# Changing a minibinder against an ACT domain protein

The target was an ACT domain protein from Bacillota.

Target sequence: MFIKQISIFLENTRGSLRALTELLGRNGVDLLAVSIADTQSFGILRCVVRGPEVGRAVQLLKEAGHSTRVNDVLCVAVEDRPAGLADVLAILDDNDIFIDYTYSFVRGRDKQALIILKLSDPSRALELFEKSGVGVLSQSEVDAL

Starting binder: MKVTVDLWKQKGDRLFLSVESDRGLEHLVEARYIDGNRLEISIRENGRDYYFNAILKDGKVYAKEQ

All structures and outcomes here were predicted by computer, and none was checked experimentally.

## Design 1: L17V+L25N+V29L

With L17V+L25N+V29L, predicted binding was weaker than for the starting parent. Binder Leu25 had rested against target Phe98, Asp100 and Ser120, whereas polar Asn25 only grazed Asp100. That lost packing was the likeliest cause, since binder positions 17 and 29 merely brushed target Phe42 before and after.

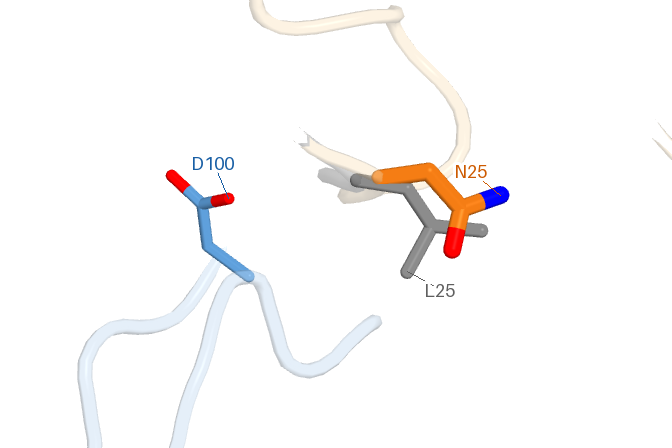
L25N near target Asp100, with the old binder overlaid on the new pose, the old side chain gray, the new one orange and the target blue. In every panel, a dashed line is a polar contact in that particular model; some don't hold up in repeat predictions, and the text doesn't count them.

## Design 2: E20D+L28Q

E20D+L28Q left predicted binding about the same, so the parent stayed. Binder Asp20 formed a salt bridge with target Arg69, where Glu20 had made no lasting contact. Gln28 kept Leu28's packing against target Phe42 and Ile44 but lost Ala37 and Thr39. Gain and loss may have cancelled.

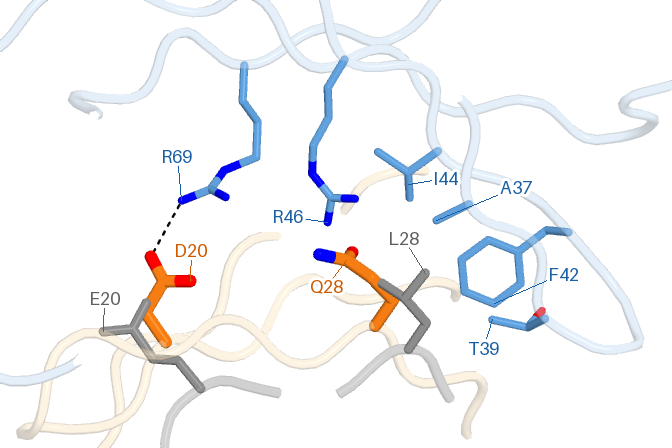
L28Q and E20D with target Ala37, Thr39, Phe42, Ile44, Arg46 and Arg69.

## Design 3: K9D+L28V

K9D+L28V gave a poorer predicted binder. Binder Lys9 had lain against target Phe9 and paired with target Glu11. Asp9, whose charge would repel that glutamate, hydrogen-bonded to target Ser67 instead. The shorter Val28 no longer reached target Ala37 or Thr39, so either change could have contributed.

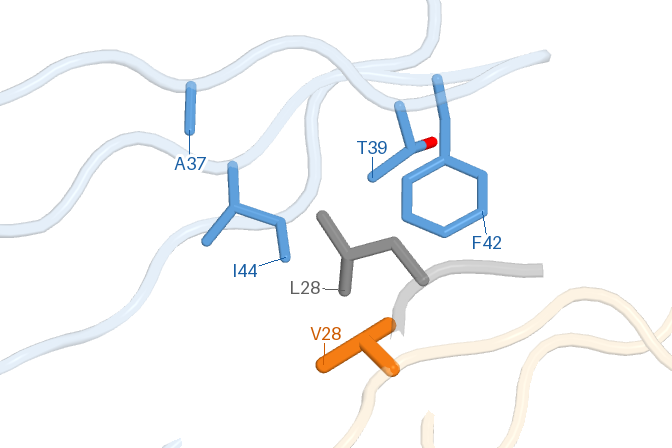
L28V with target Ala37, Thr39, Phe42 and Ile44.

## Design 4: D6E+L7F+W8F

D6E+L7F+W8F was expected to hurt binding badly, and no reliable pose emerged. In the parent, binder Asp6 and the Leu7 backbone held target Arg69, while Trp8 nestled among target residues 7 to 9, Ile44 and 67 to 69. A smaller ring may have underfilled that site, though W8F was not tested alone.

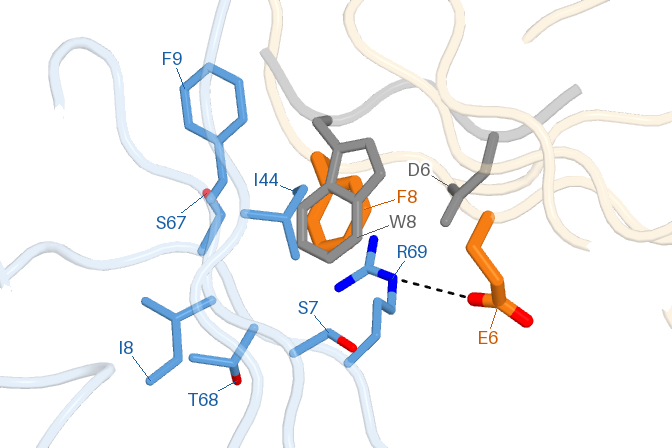
W8F and D6E with target Ser7, Ile8, Phe9, Ile44, Ser67, Thr68 and Arg69.

## Design 5: K11L+R23E+E26D

Predicted binding was far weaker with K11L+R23E+E26D, and the placement became uncertain. Leucine could not replace binder Lys11's salt bridge to target Glu11, and Asp26 may have been too short to copy Glu26's bridge to target Arg46. Glu23 also put an acid where Arg23 had leaned on target Phe98.

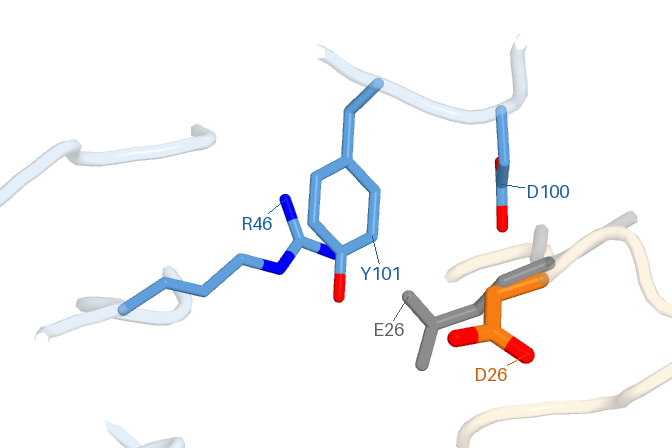
E26D with target Arg46, Asp100 and Tyr101.

## Design 6: R14L+R23M+V29N

R14L+R23M+V29N was predicted to diminish binding. Binder Met23 lay against target Phe98 as Arg23 had, Leu14 lost Arg14's faint touch on target Ser41, and Asn29 grazed target Phe42 like Val29. These small differences did not explain the result.

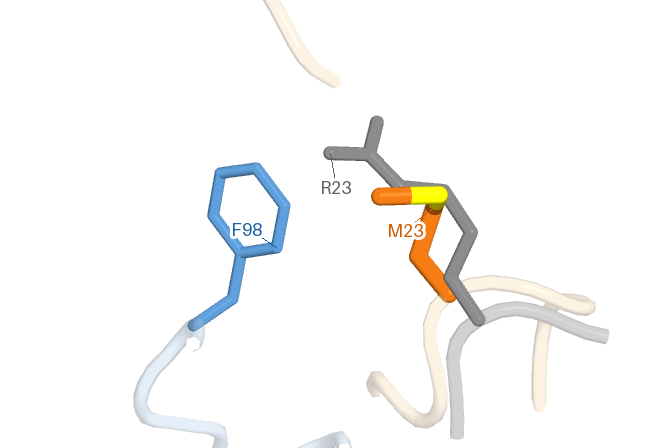
R23M beside target Phe98.

## Design 7: E20D+L28Q+K57V

E20D+L28Q+K57V made a much poorer predicted binder, with no trustworthy pose. The first two changes had been neutral together in design 2, which pointed to K57V, at least in this combination. Binder Lys57 had no stable contact with the target, so the contacts offered no explanation.

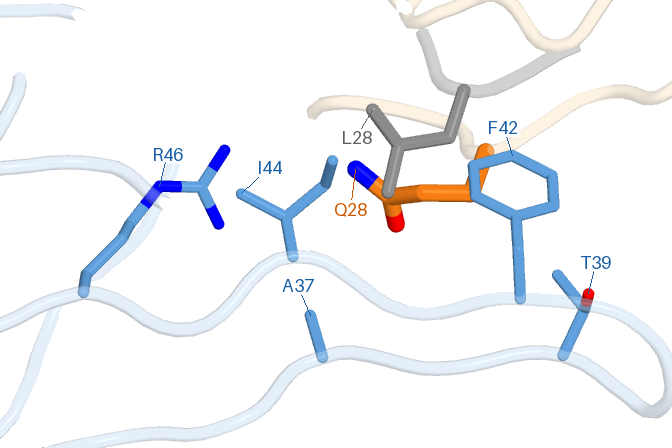
L28Q with target Ala37, Thr39, Phe42, Ile44 and Arg46.

## Design 8: K11F+L17M+E26M

K11F+L17M+E26M was expected to hurt greatly, and the binder could not be placed with confidence. Leu17 had only skimmed target Phe42, but binder Lys11 and Glu26 had paired with target Glu11 and Arg46. Hydrophobic replacements could form neither salt bridge, which probably mattered more.

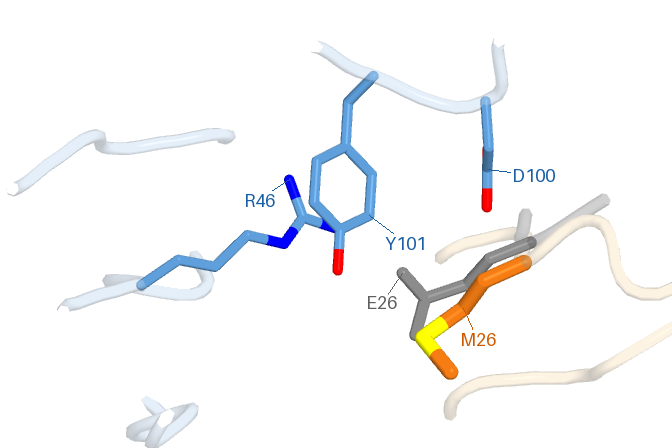
E26M with target Arg46, Asp100 and Tyr101.

## Design 9: D6W+K11R+S18T

D6W+K11R+S18T was predicted to boost binding, and it became the parent. Binder Trp6 traded Asp6's salt bridge for packing against target Arg69, a natural partner for an aromatic ring. Arg11 kept the bridge to target Glu11, and Thr18 just reached Arg69.

Elsewhere, binder Glu20 gained a salt bridge to Arg69, and Arg23 gained backbone hydrogen bonds with target Asp96 and Asp121, although Lys9 lost its bridge. No single change could be credited.

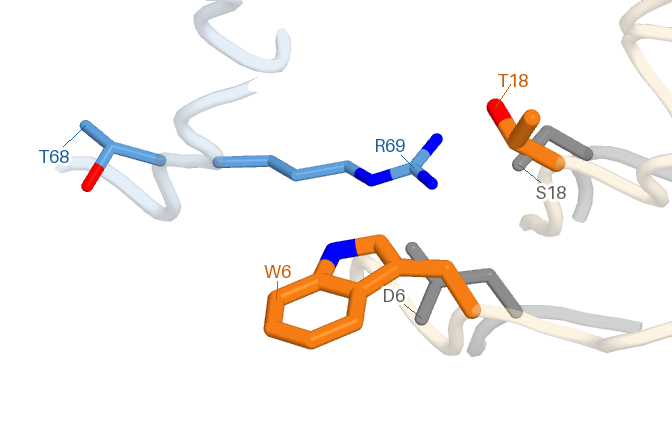
D6W and S18T with target Thr68 and Arg69.

## Design 10: R23E+L25A+E26R

With R23E+L25A+E26R, predicted binding was much weaker and no dependable pose remained. Binder Arg23 had paired with target Asp121, and Glu26 with target Arg46 and Arg69, so both reversals probably set like charges together. Alanine also had little bulk to replace Leu25 against target Phe98.

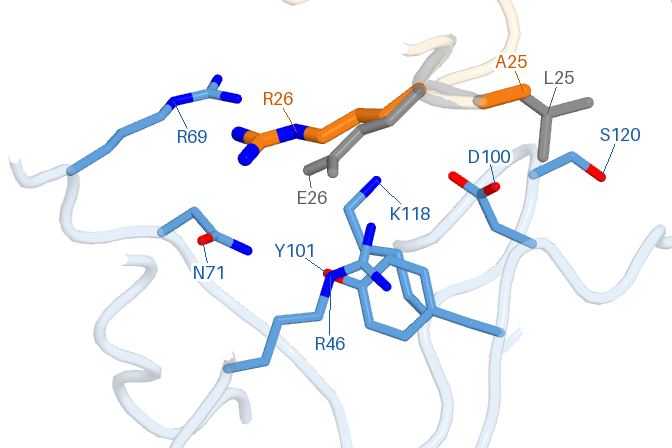
E26R and L25A overlaid on the earlier design's pose, with target Arg46, Arg69, Asn71, Asp100, Tyr101, Lys118 and Ser120.

## Design 11: F16I+E20Q

F16I+E20Q was a poorer predicted binder than the parent. Binder Ile16 still met target Phe9 and Phe42, though without an aromatic ring. Neutral Gln20 made a hydrogen bond to target Arg69 in place of Glu20's salt bridges to Arg69 and Lys118. Binder Glu26 also lost target Arg46, suggesting poorer charge pairing overall.

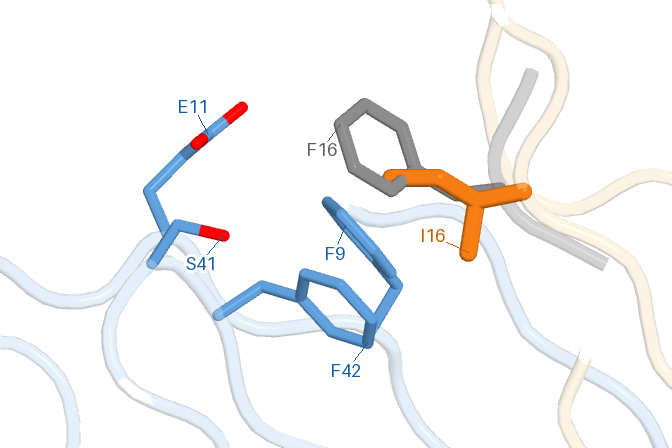
F16I with target Phe9, Glu11, Ser41 and Phe42.

## Design 12: R11D+F16V+E20R

R11D+F16V+E20R was predicted to diminish binding sharply, leaving the pose unresolved. In the parent's arrangement, binder Asp11 would have faced target Glu11, and Arg20 would have faced target Arg69 and Lys118, both likely repulsive. Val16 also offered less surface to target Phe9 and Phe42.

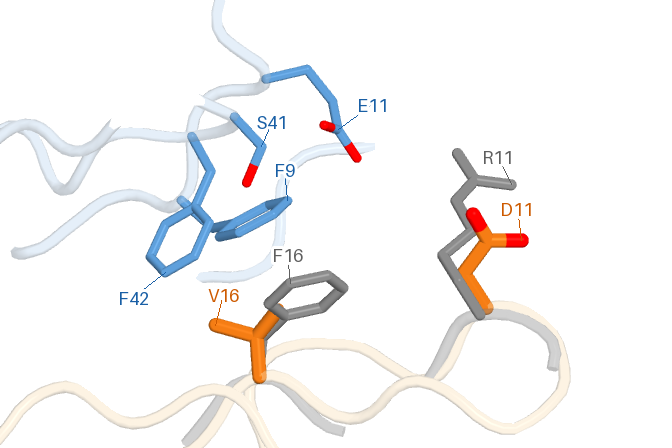
F16V and R11D with target Phe9, Glu11, Ser41 and Phe42.

## Design 13: W6H+E20W+N46R

W6H+E20W+N46R was expected to hurt. Binder His6 kept Trp6's packing on target Arg69 and added a hydrogen bond, while binder Arg46 touched target Phe98 as Asn46 had. Trp20 lay against Arg69 but could not form Glu20's salt bridges. That loss, along with binder Arg23's bonds to target Asp96 and Asp121, may have been the cost.

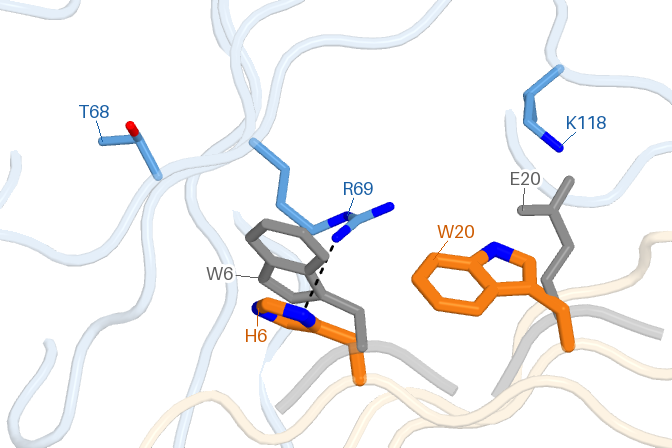
W6H and E20W with target Thr68, Arg69 and Lys118.

## Design 14: K9Y+L25F

Predicted binding was far weaker after K9Y+L25F. Binder Tyr9 still rested on target Phe9 and also touched Glu11, and Phe25 kept Leu25's partners, target Phe98, Asp100 and Ser120. However, binder Arg23 lost its bonds to target Asp96 and Asp121. The bulkier ring may have displaced that nearby loop, though the contacts hardly explained so large a drop.

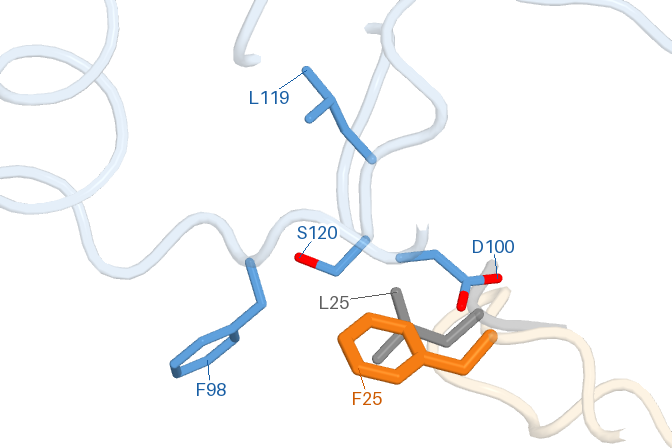
L25F with target Phe98, Asp100, Leu119 and Ser120.

## Design 15: R11K+E20N

R11K+E20N gave weaker predicted binding. Binder Lys11 preserved the salt bridge to target Glu11, but uncharged Asn20 lost target Arg69 and Lys118 and only grazed Asp100. Binder Arg23 again let go of target Asp96 and Asp121. The missing acid at position 20 seemed the likelier cause.

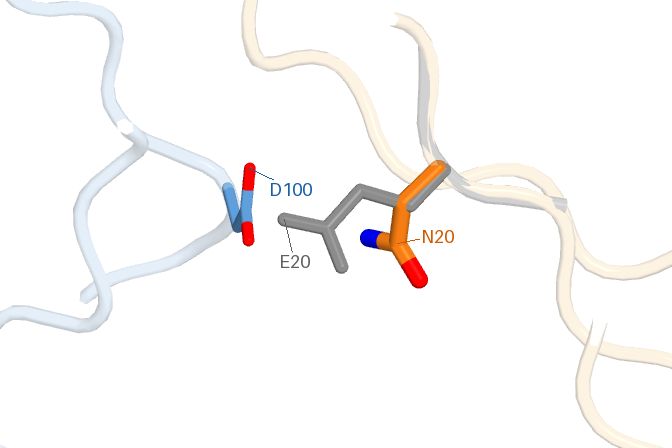
E20N near target Asp100, with the old binder overlaid on the new pose.

## Design 16: E20D+L28Q

On the design 9 parent, E20D+L28Q was expected to help, and both changes were carried forward. Binder Asp20 kept the bridge to target Arg69 while giving up Lys118. Gln28 matched Leu28's packing against target Thr39, Phe42 and Ile44. Binder Lys9 regained target Glu11, and Glu26 added a hydrogen bond and packing with target Tyr101. The same pair had been neutral in design 2, so its value apparently depended on the surrounding sequence.

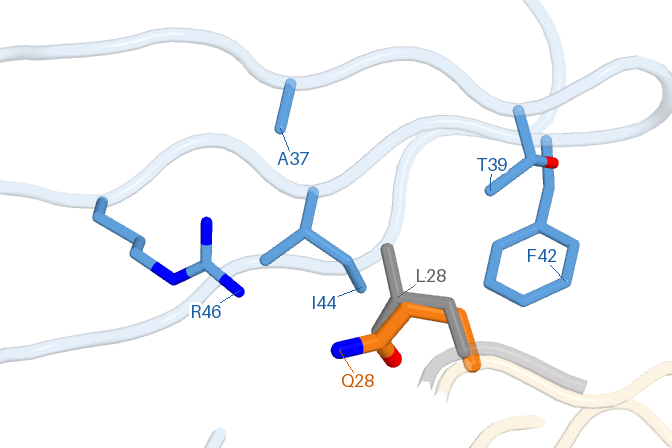
L28Q with target Ala37, Thr39, Phe42, Ile44 and Arg46.

## Design 17: D22E+V29T+Y33L

D22E+V29T+Y33L produced a better predicted binder and became the parent. Binder loop positions 22 and 33 had no persistent target contact before or after, and Thr29 brushed target Phe42 as Val29 had. Binder Lys9 even lost its salt bridge, so the contacts did not account for the gain.

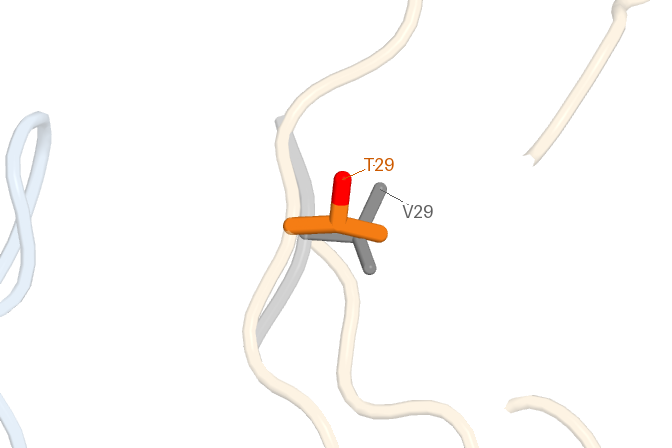
V29T, with no target residue close enough to be drawn.

## Design 18: W8F+F16W+E26W

W8F+F16W+E26W was predicted to diminish binding severely, with no credible pose. It shrank the binder's extensively packed Trp8 and enlarged Phe16, which sat against target Phe9 and Phe42. Tryptophan also could not reproduce Glu26's salt bridges to target Arg46, Arg69 and Lys118. Any of these could have contributed.

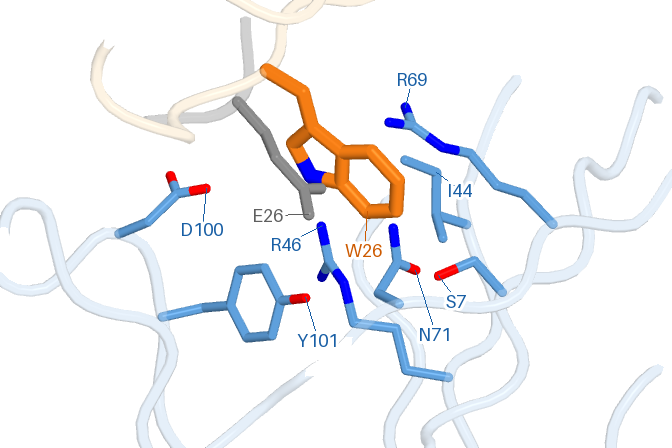
E26W with target Ser7, Ile44, Arg46, Arg69, Asn71, Asp100 and Tyr101.

## What the predictions favored

Design 17 was the best overall, carrying D6W+K11R+S18T+E20D+D22E+L28Q+V29T+Y33L. Its predicted binding was far stronger than the starting binder's, with a confidently modelled interface.

Final binder: MKVTVWLWKQRGDRLFLTVDSERGLEHQTEARLIDGNRLEISIRENGRDYYFNAILKDGKVYAKEQ

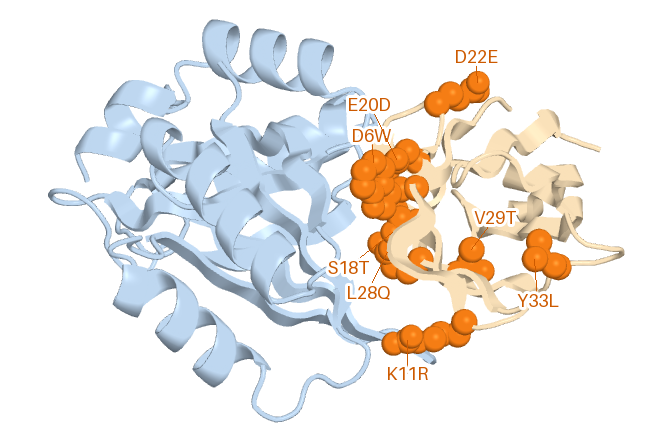
The final complex, with the target pale blue, the binder pale orange and side chains that differ from the start as orange spheres.

Because changes always came in groups, the preferences at single positions remained inferences. For packing, the predictions favored binder Trp8 in the site around target Phe9, Ile44 and Ser67 to Arg69, Phe16 against target Phe9 and Phe42, and Leu25 against target Phe98. Binder position 28 accepted leucine or glutamine beside target Phe42 and Ile44.

They also favored matching charges. Binder Glu26 served target Arg46, Arg69 and Lys118, and an acid at position 20 paired with Arg69, against which binder Trp6 and Thr18 packed. A basic residue at binder position 11 suited target Glu11, while binder Arg23 suited target Asp96 and Asp121.

The things to avoid were reversing or removing those charges, shrinking Trp8, and replacing Phe16 or Leu25. Above all, the predictions favored keeping binder Glu26, since every design that replaced it lost a reliable pose.